The surface covered by this minibinder was a mostly helical face of a bacteriocin immunity protein from Latilactobacillus, where hydrophobic patches lay among polar and charged side chains. All structures and outcomes here were computed by a prediction model, and none was measured in an assay.

The target sequence was: MKNMPISRQQQIVTLLINLKYELSRQDSIELTTECIDNLTQPELNDFMINVALNQFLKEMTNLIGFEGLKLNQNAAEIVAQLKELSLKKTGRSPLSSLLFSSLFGNW

The 86-residue binder started as: MPRVIRRAVEEIGRTGRRFARIHPDPEGRAAVAEVERLVAESVAAHEQLDPSPEENEQFAEELRILARLTLLDYLLRRSKEDARNN

Computed backbone of the complex, before any changes:
Amino acid sequence: MKNMPISRQQQIVTLLINLKYELSRQDSIELTTECIDNLTQPELNDFMINVALNQFLKEMTNLIGFEGLKLNQNAAEIVAQLKELSLKKTGRSPLSSLLFSSLFGNW
Amino acid sequence: MPRVIRRAVEEIGRTGRRFARIHPDPEGRAAVAEVERLVAESVAAHEQLDPSPEENEQFAEELRILARLTLLDYLLRRSKEDARNN
């Protein structure tokens, strides 16, 4: 039996589970649960993982920015970590990766 | 400017104006200004690469993601400040 490093997919799922327990507004809990369900399916590739995570971050941004969702400090930190994982270069074209590096600077 | 990129830029602009109405503080307005700056610089850089139509489609989606994450940065900082004051 080998000790395997935690995959990016598993890191994302763990963060989403922890986030779910920090949320109190039902729509945010349902959004987070849906992302967990999408990411616990078998045989996901990096592209599918990125799509699910970006969709989640898009909807979370909408809830916080336009629909009044308030995050406690733990939740905000978890969402920040999910955002950092969305920026890692996996499943993206070389052109997209170069553009992100140039635009974000210290990202 | 390719149509697909123009549509993305226009959509981002509408989102930014709505965001600024909801978050009228100087930092909220600064986040929108940062989105506008990053979009303009990204479009200029992209056009210099002589991109294919397929690359334009991909770039338009990356612009939407860029704008969204820039607004999210402001929102997360605001949330942490609000939580600390409670």

The binder's first helix gathered around target F66, and its second reached target L95 and L103. Its third helix ran along the site, laying L69, L72, L75 and L76 against a patch that included target L57, T61, I64, V79 and K83. Each mutant was compared with the parent sequence, meaning the best design up to that point.

The first mutant, I22S/S79A, was predicted to bind better. Binder I22 had rested against target F66, whereas serine only grazed G65 and F66. At binder position 79, alanine kept a light touch on target L71 and A76. Losing a hydroxyl may have suited those nonpolar neighbours, but neither mutation was tested alone. Both entered the parent sequence.

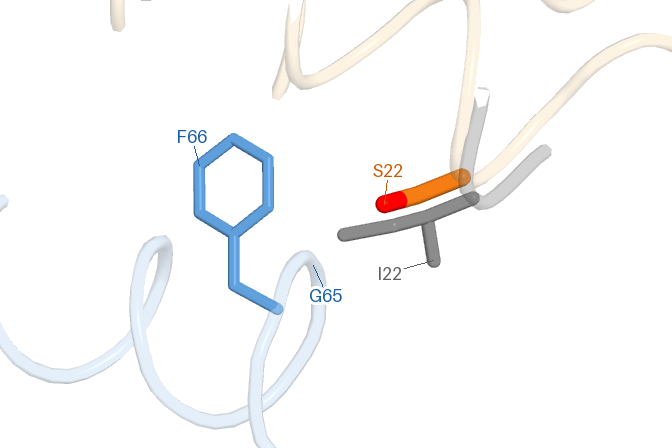
Binder I22S is shown beside target G65 and F66, with the old side chain gray, the new one orange and target residues blue. The close-ups each come from a single predicted structure, whose polar contacts are dashed; the text counts only contacts that most of the models share.

With S22N/L72K, predicted affinity fell sharply. Binder L72 had sat against target T61, V79 and K83, and the mutant could not be placed reliably on the target. Burying a positive charge beside another lysine was a plausible cause, although the asparagine could have contributed.

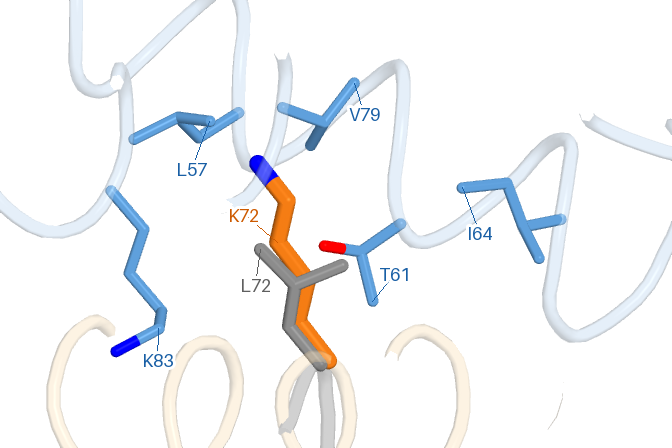
Binder L72K is overlaid on the earlier design's pose, among target L57, T61, I64, V79 and K83.

A79I weakened the modelled interaction. Isoleucine made fuller contact with target L71 and A76 than alanine had, but binder R68, K80 and A83 lost their packing against target T61, A76 and N72, respectively. The extra bulk seemed to gain local contact at the expense of the fit along the helix.

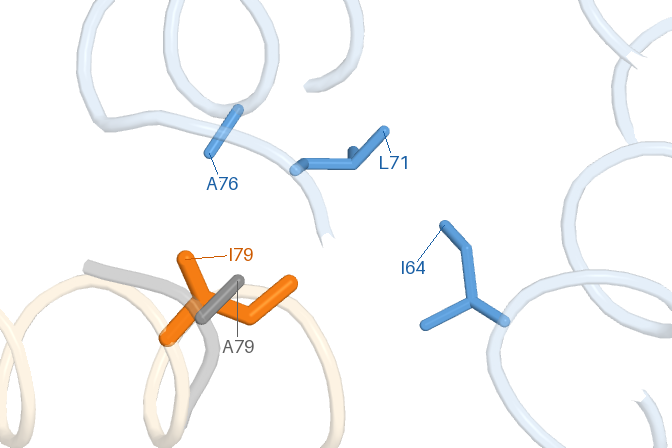
Binder A79I is shown with target I64, L71 and A76.

L69D was predicted to be advantageous. Leucine had contacted target K83 and L87, and aspartate kept only K83. The binder shifted, so that its L49 gained a backbone hydrogen bond to target R92 and contact with P94, while its E55 formed a salt bridge with target R92. An acid may have suited the neighbourhood of target K83, but D69 made no salt bridge there, so the benefit may instead have come from the repositioning. L69D joined the parent sequence.

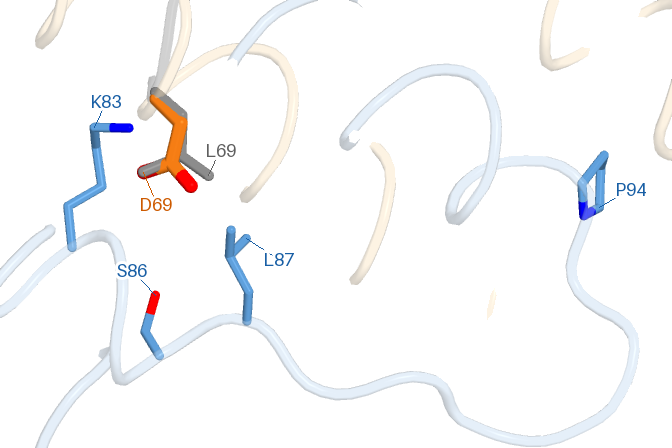
Binder L69D is shown with target K83, S86, L87 and P94.

R77D left predicted affinity essentially unchanged. Neither side chain held a stable contact with the target, which probably explained why reversing the charge mattered so little. The parent sequence stayed as it was, as it did whenever a mutant merely matched it.

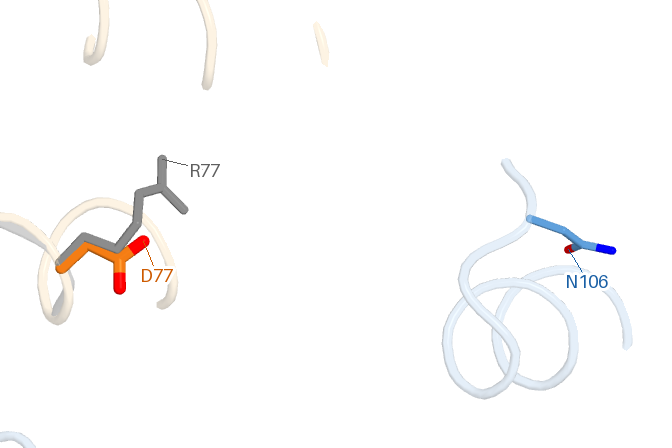
Binder R77D is shown with target N106.

L72A/L76F was predicted to bind far worse. The two leucines had together covered target T61, A76, V79, A80 and K83, and without them no dependable binding arrangement emerged. Alanine may have left a hollow, or phenylalanine may have crowded a snug site.

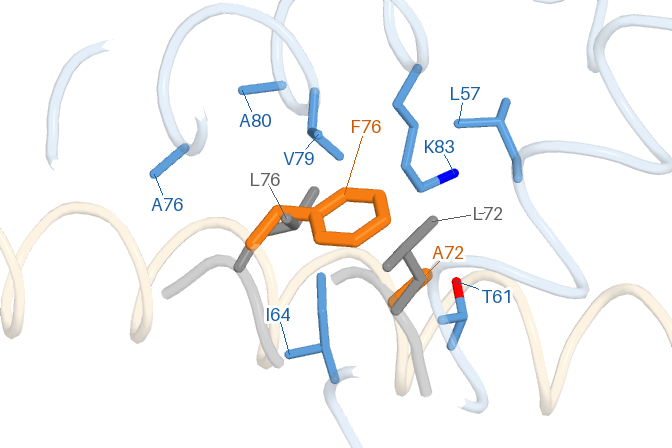
Binder L72A/L76F is shown among target T61, A76, V79, A80 and K83.

E62K was predicted to be tolerated. Lysine kept the glutamate's contact with target L95 but lost its hydrogen bond to target S93. The binder also moved, and its L49 and E55 gave up their links to target R92 and P94. Those links therefore looked dispensable, which cast doubt on them as the explanation for L69D.

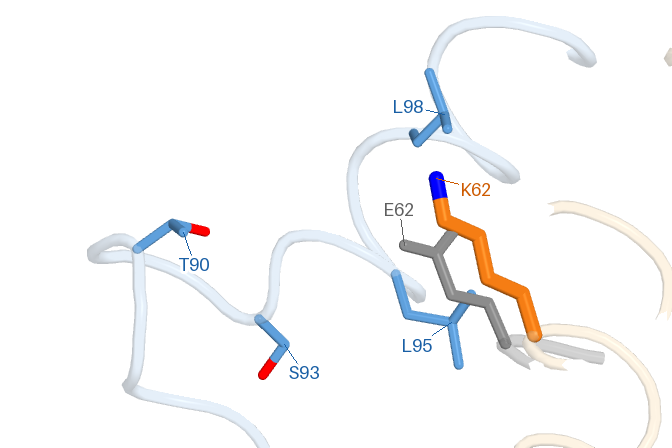
Binder E62K is shown with target T90, S93, L95 and L98.

With R68Y, the modelled interaction was about as strong as before. Arginine had hydrogen-bonded to target N54 and lain against L57, K58 and T61, while tyrosine kept only the last two. New contacts elsewhere, including a salt bridge from binder D69 to target K83, may have compensated.

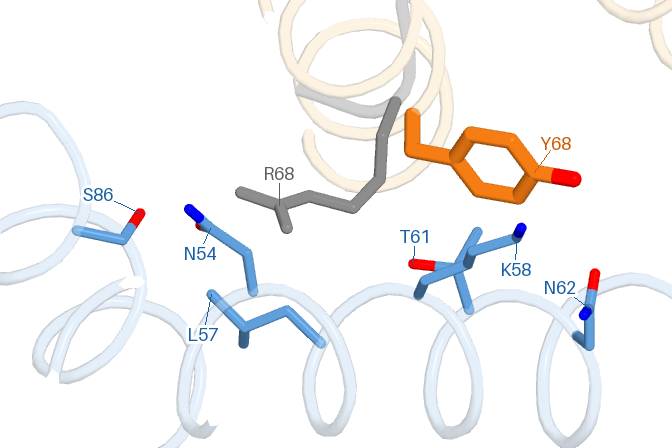
Binder R68Y is shown with target N54, L57, K58 and T61.

E55Y/L75F was predicted to be severely damaging. Tyrosine lost the glutamate's salt bridge to target R92 and found no lasting partner. Phenylalanine added target T61 to the leucine's contacts with I64 and G65, and the binder shifted. Since that salt bridge had vanished harmlessly in E62K, crowding by the ring at binder position 75 was a reasonable but unproven suspect.

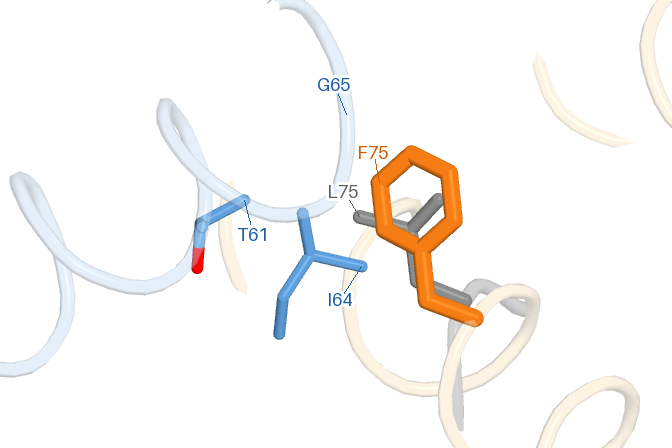
Binder L75F is shown with target T61, I64 and G65.

Predicted affinity decreased with E62F/D69Y. Binder position 62 exchanged target S93 and L95 for L99. Where binder D69 had touched only target K83, tyrosine also reached L57 and L87 and hydrogen-bonded to N54 and S86. Yet the binder moved, separating its S22 from target F66 and its L49 from target R92 and P94. Accommodating one or both rings may have cost more than the new contacts returned.

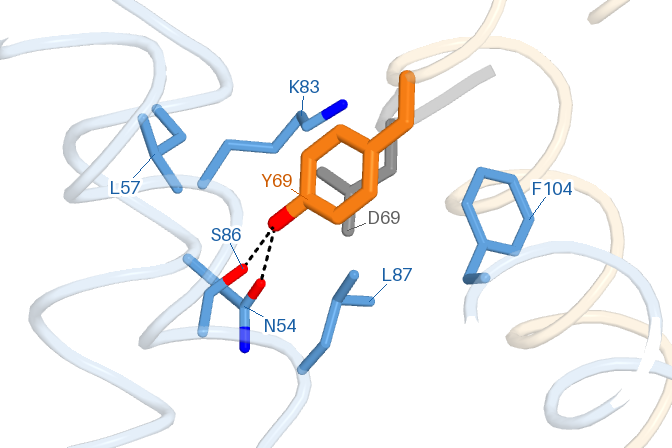
Binder D69Y is shown with target N54, L57, K83, S86 and L87.

L66Y was predicted to bind about as well as the parent sequence. Leucine had nestled against target L95 and L99, whereas tyrosine met target P94 in a shifted complex. This end of the interface appeared to accept more than one hydrophobic arrangement.

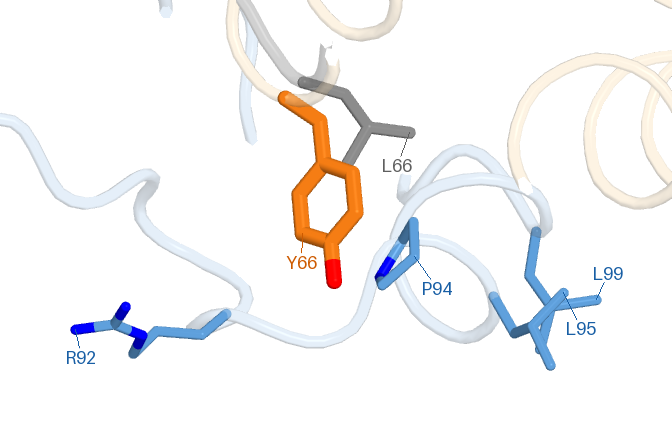
Binder L66Y is shown with target R92, P94, L95 and L99.

I65Q/R77E made little difference to predicted affinity. Glutamine only brushed target N54, which isoleucine had pressed against, and binder position 77 remained unengaged. A hydrocarbon against a polar amide had probably offered little to lose.

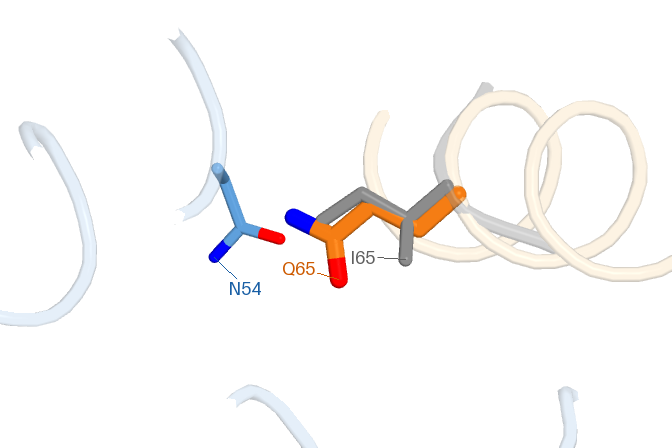
Binder I65Q is shown with target N54.

The modelled interaction became much weaker with R68I/L72F. Isoleucine lost the arginine's hydrogen bonds to target N54 and retained only a glancing contact with T61. Phenylalanine added target L57 and I64 to the leucine's partners, but binder L76 lost its hold on target A76. Because R68Y had shed the same hydrogen bonds without penalty, likelier causes were lost packing at binder position 68, excess bulk at 72, or both.

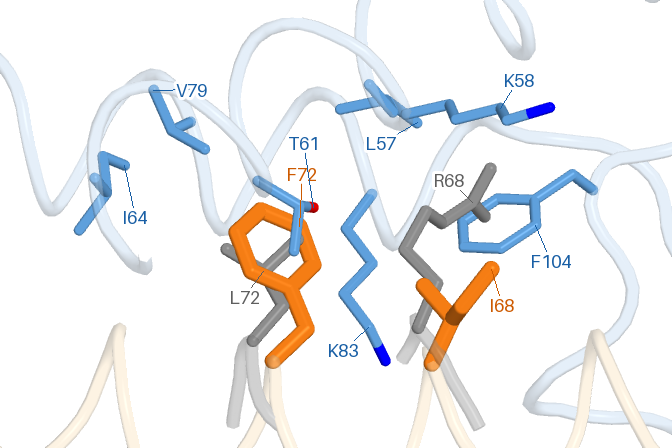
Binder R68I/L72F is shown among target L57, K58, T61, I64, V79 and K83.

A45I was predicted to be neutral. Alanine had touched target P94, and the larger isoleucine met target L99 instead as the binder resettled. The links to target R92 again disappeared without evident cost.

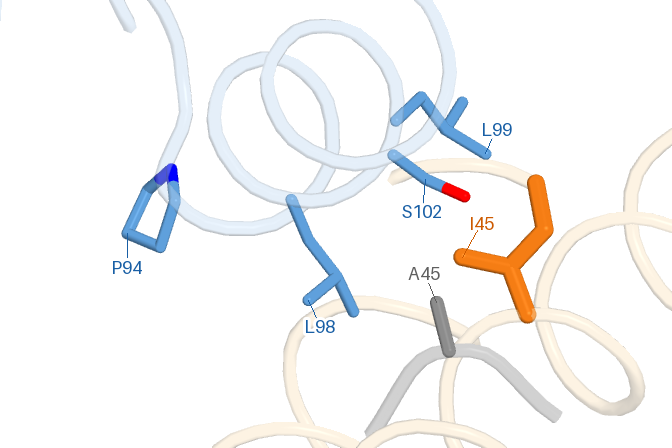
Binder A45I is shown with target P94, L98, L99 and S102.

For T15Y/A79V, predicted affinity held roughly steady. Tyrosine kept the threonine's contact with target F66 and added a hydrogen bond to target N62. Valine sat more firmly than alanine against target L71 and A76, but binder K80 and A83 lost contacts, as they had with A79I. The mutations may have offset each other, or each may have mattered little.

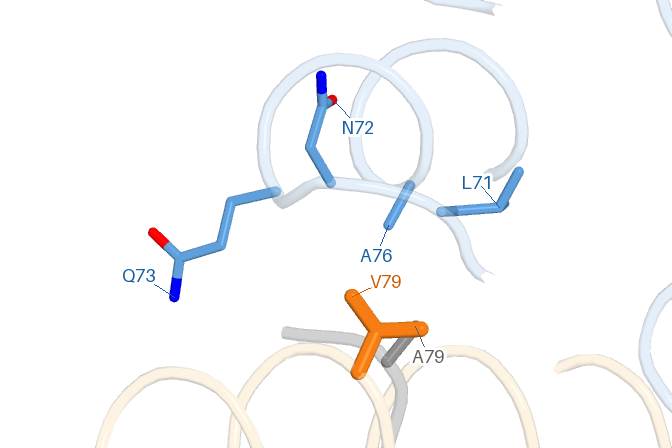
Binder A79V is shown with target L71, N72, Q73 and A76.

A33R was predicted to be tolerated. This position on the binder's second helix made no persistent target contact with either side chain. The complex rearranged, losing the links to target R92 and bringing binder L66 against target F100, for reasons the local contacts did not reveal.

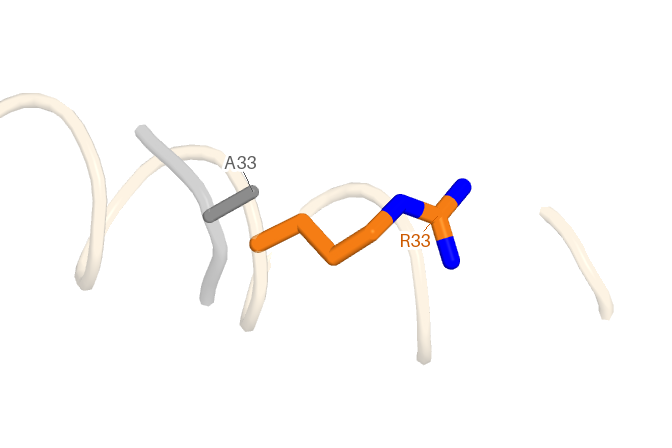
Binder A33R is shown with no target residue near enough to draw.

A45V left the modelled interaction about the same. Valine gave up the alanine's contact with target P94 without replacing it, suggesting that binder position 45 contributed little.

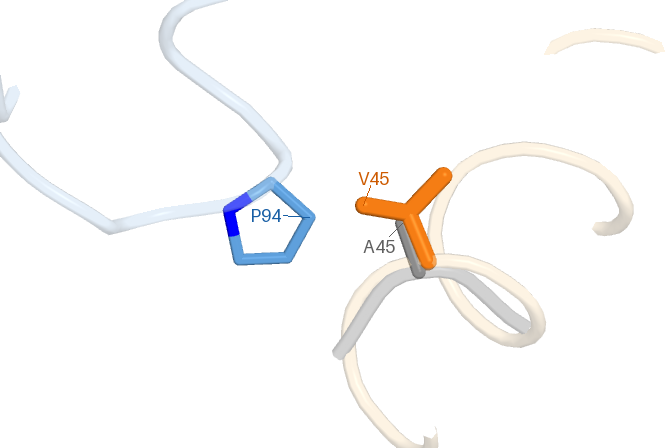
Binder A45V is shown with target P94.

The best design overall thus carried I22S/L69D/S79A, and it was predicted to bind far better than the starting design, with a confidently modelled interface.

Its sequence was: MPRVIRRAVEEIGRTGRRFARSHPDPEGRAAVAEVERLVAESVAAHEQLDPSPEENEQFAEELRILARDTLLDYLLRRAKEDARNN

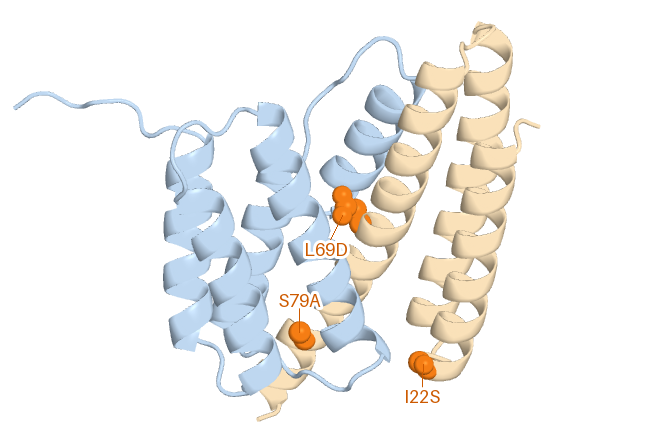
The whole final complex is shown with the target pale blue, the binder pale orange and the side chains of I22S/L69D/S79A as orange spheres.

What the predictions favored against this target was, above all, medium-sized aliphatic side chains on the binder's third helix: L72, L75 and L76, spread across target T61, I64, G65, A76, V79, A80 and K83. Every severe loss involved one of these leucines, though always alongside a second mutation, so charge, aromatic bulk and truncation were the changes to avoid there.

Around that core, the predictions favored aspartate over leucine at binder position 69, with binder D73 forming the salt bridge to target K83. They accepted arginine or tyrosine at binder position 68, both able to lie along target K58 and T61. They preferred the small pair S22 and A79 on the binder and disfavored isoleucine at 79, while the first helix stayed against target F66. Binder positions 33, 45, 62, 65, 66 and 77 each accepted substitutions, and the links to target R92 appeared optional. Larger side chains often made more local contacts, but no mutant carrying one improved predicted binding.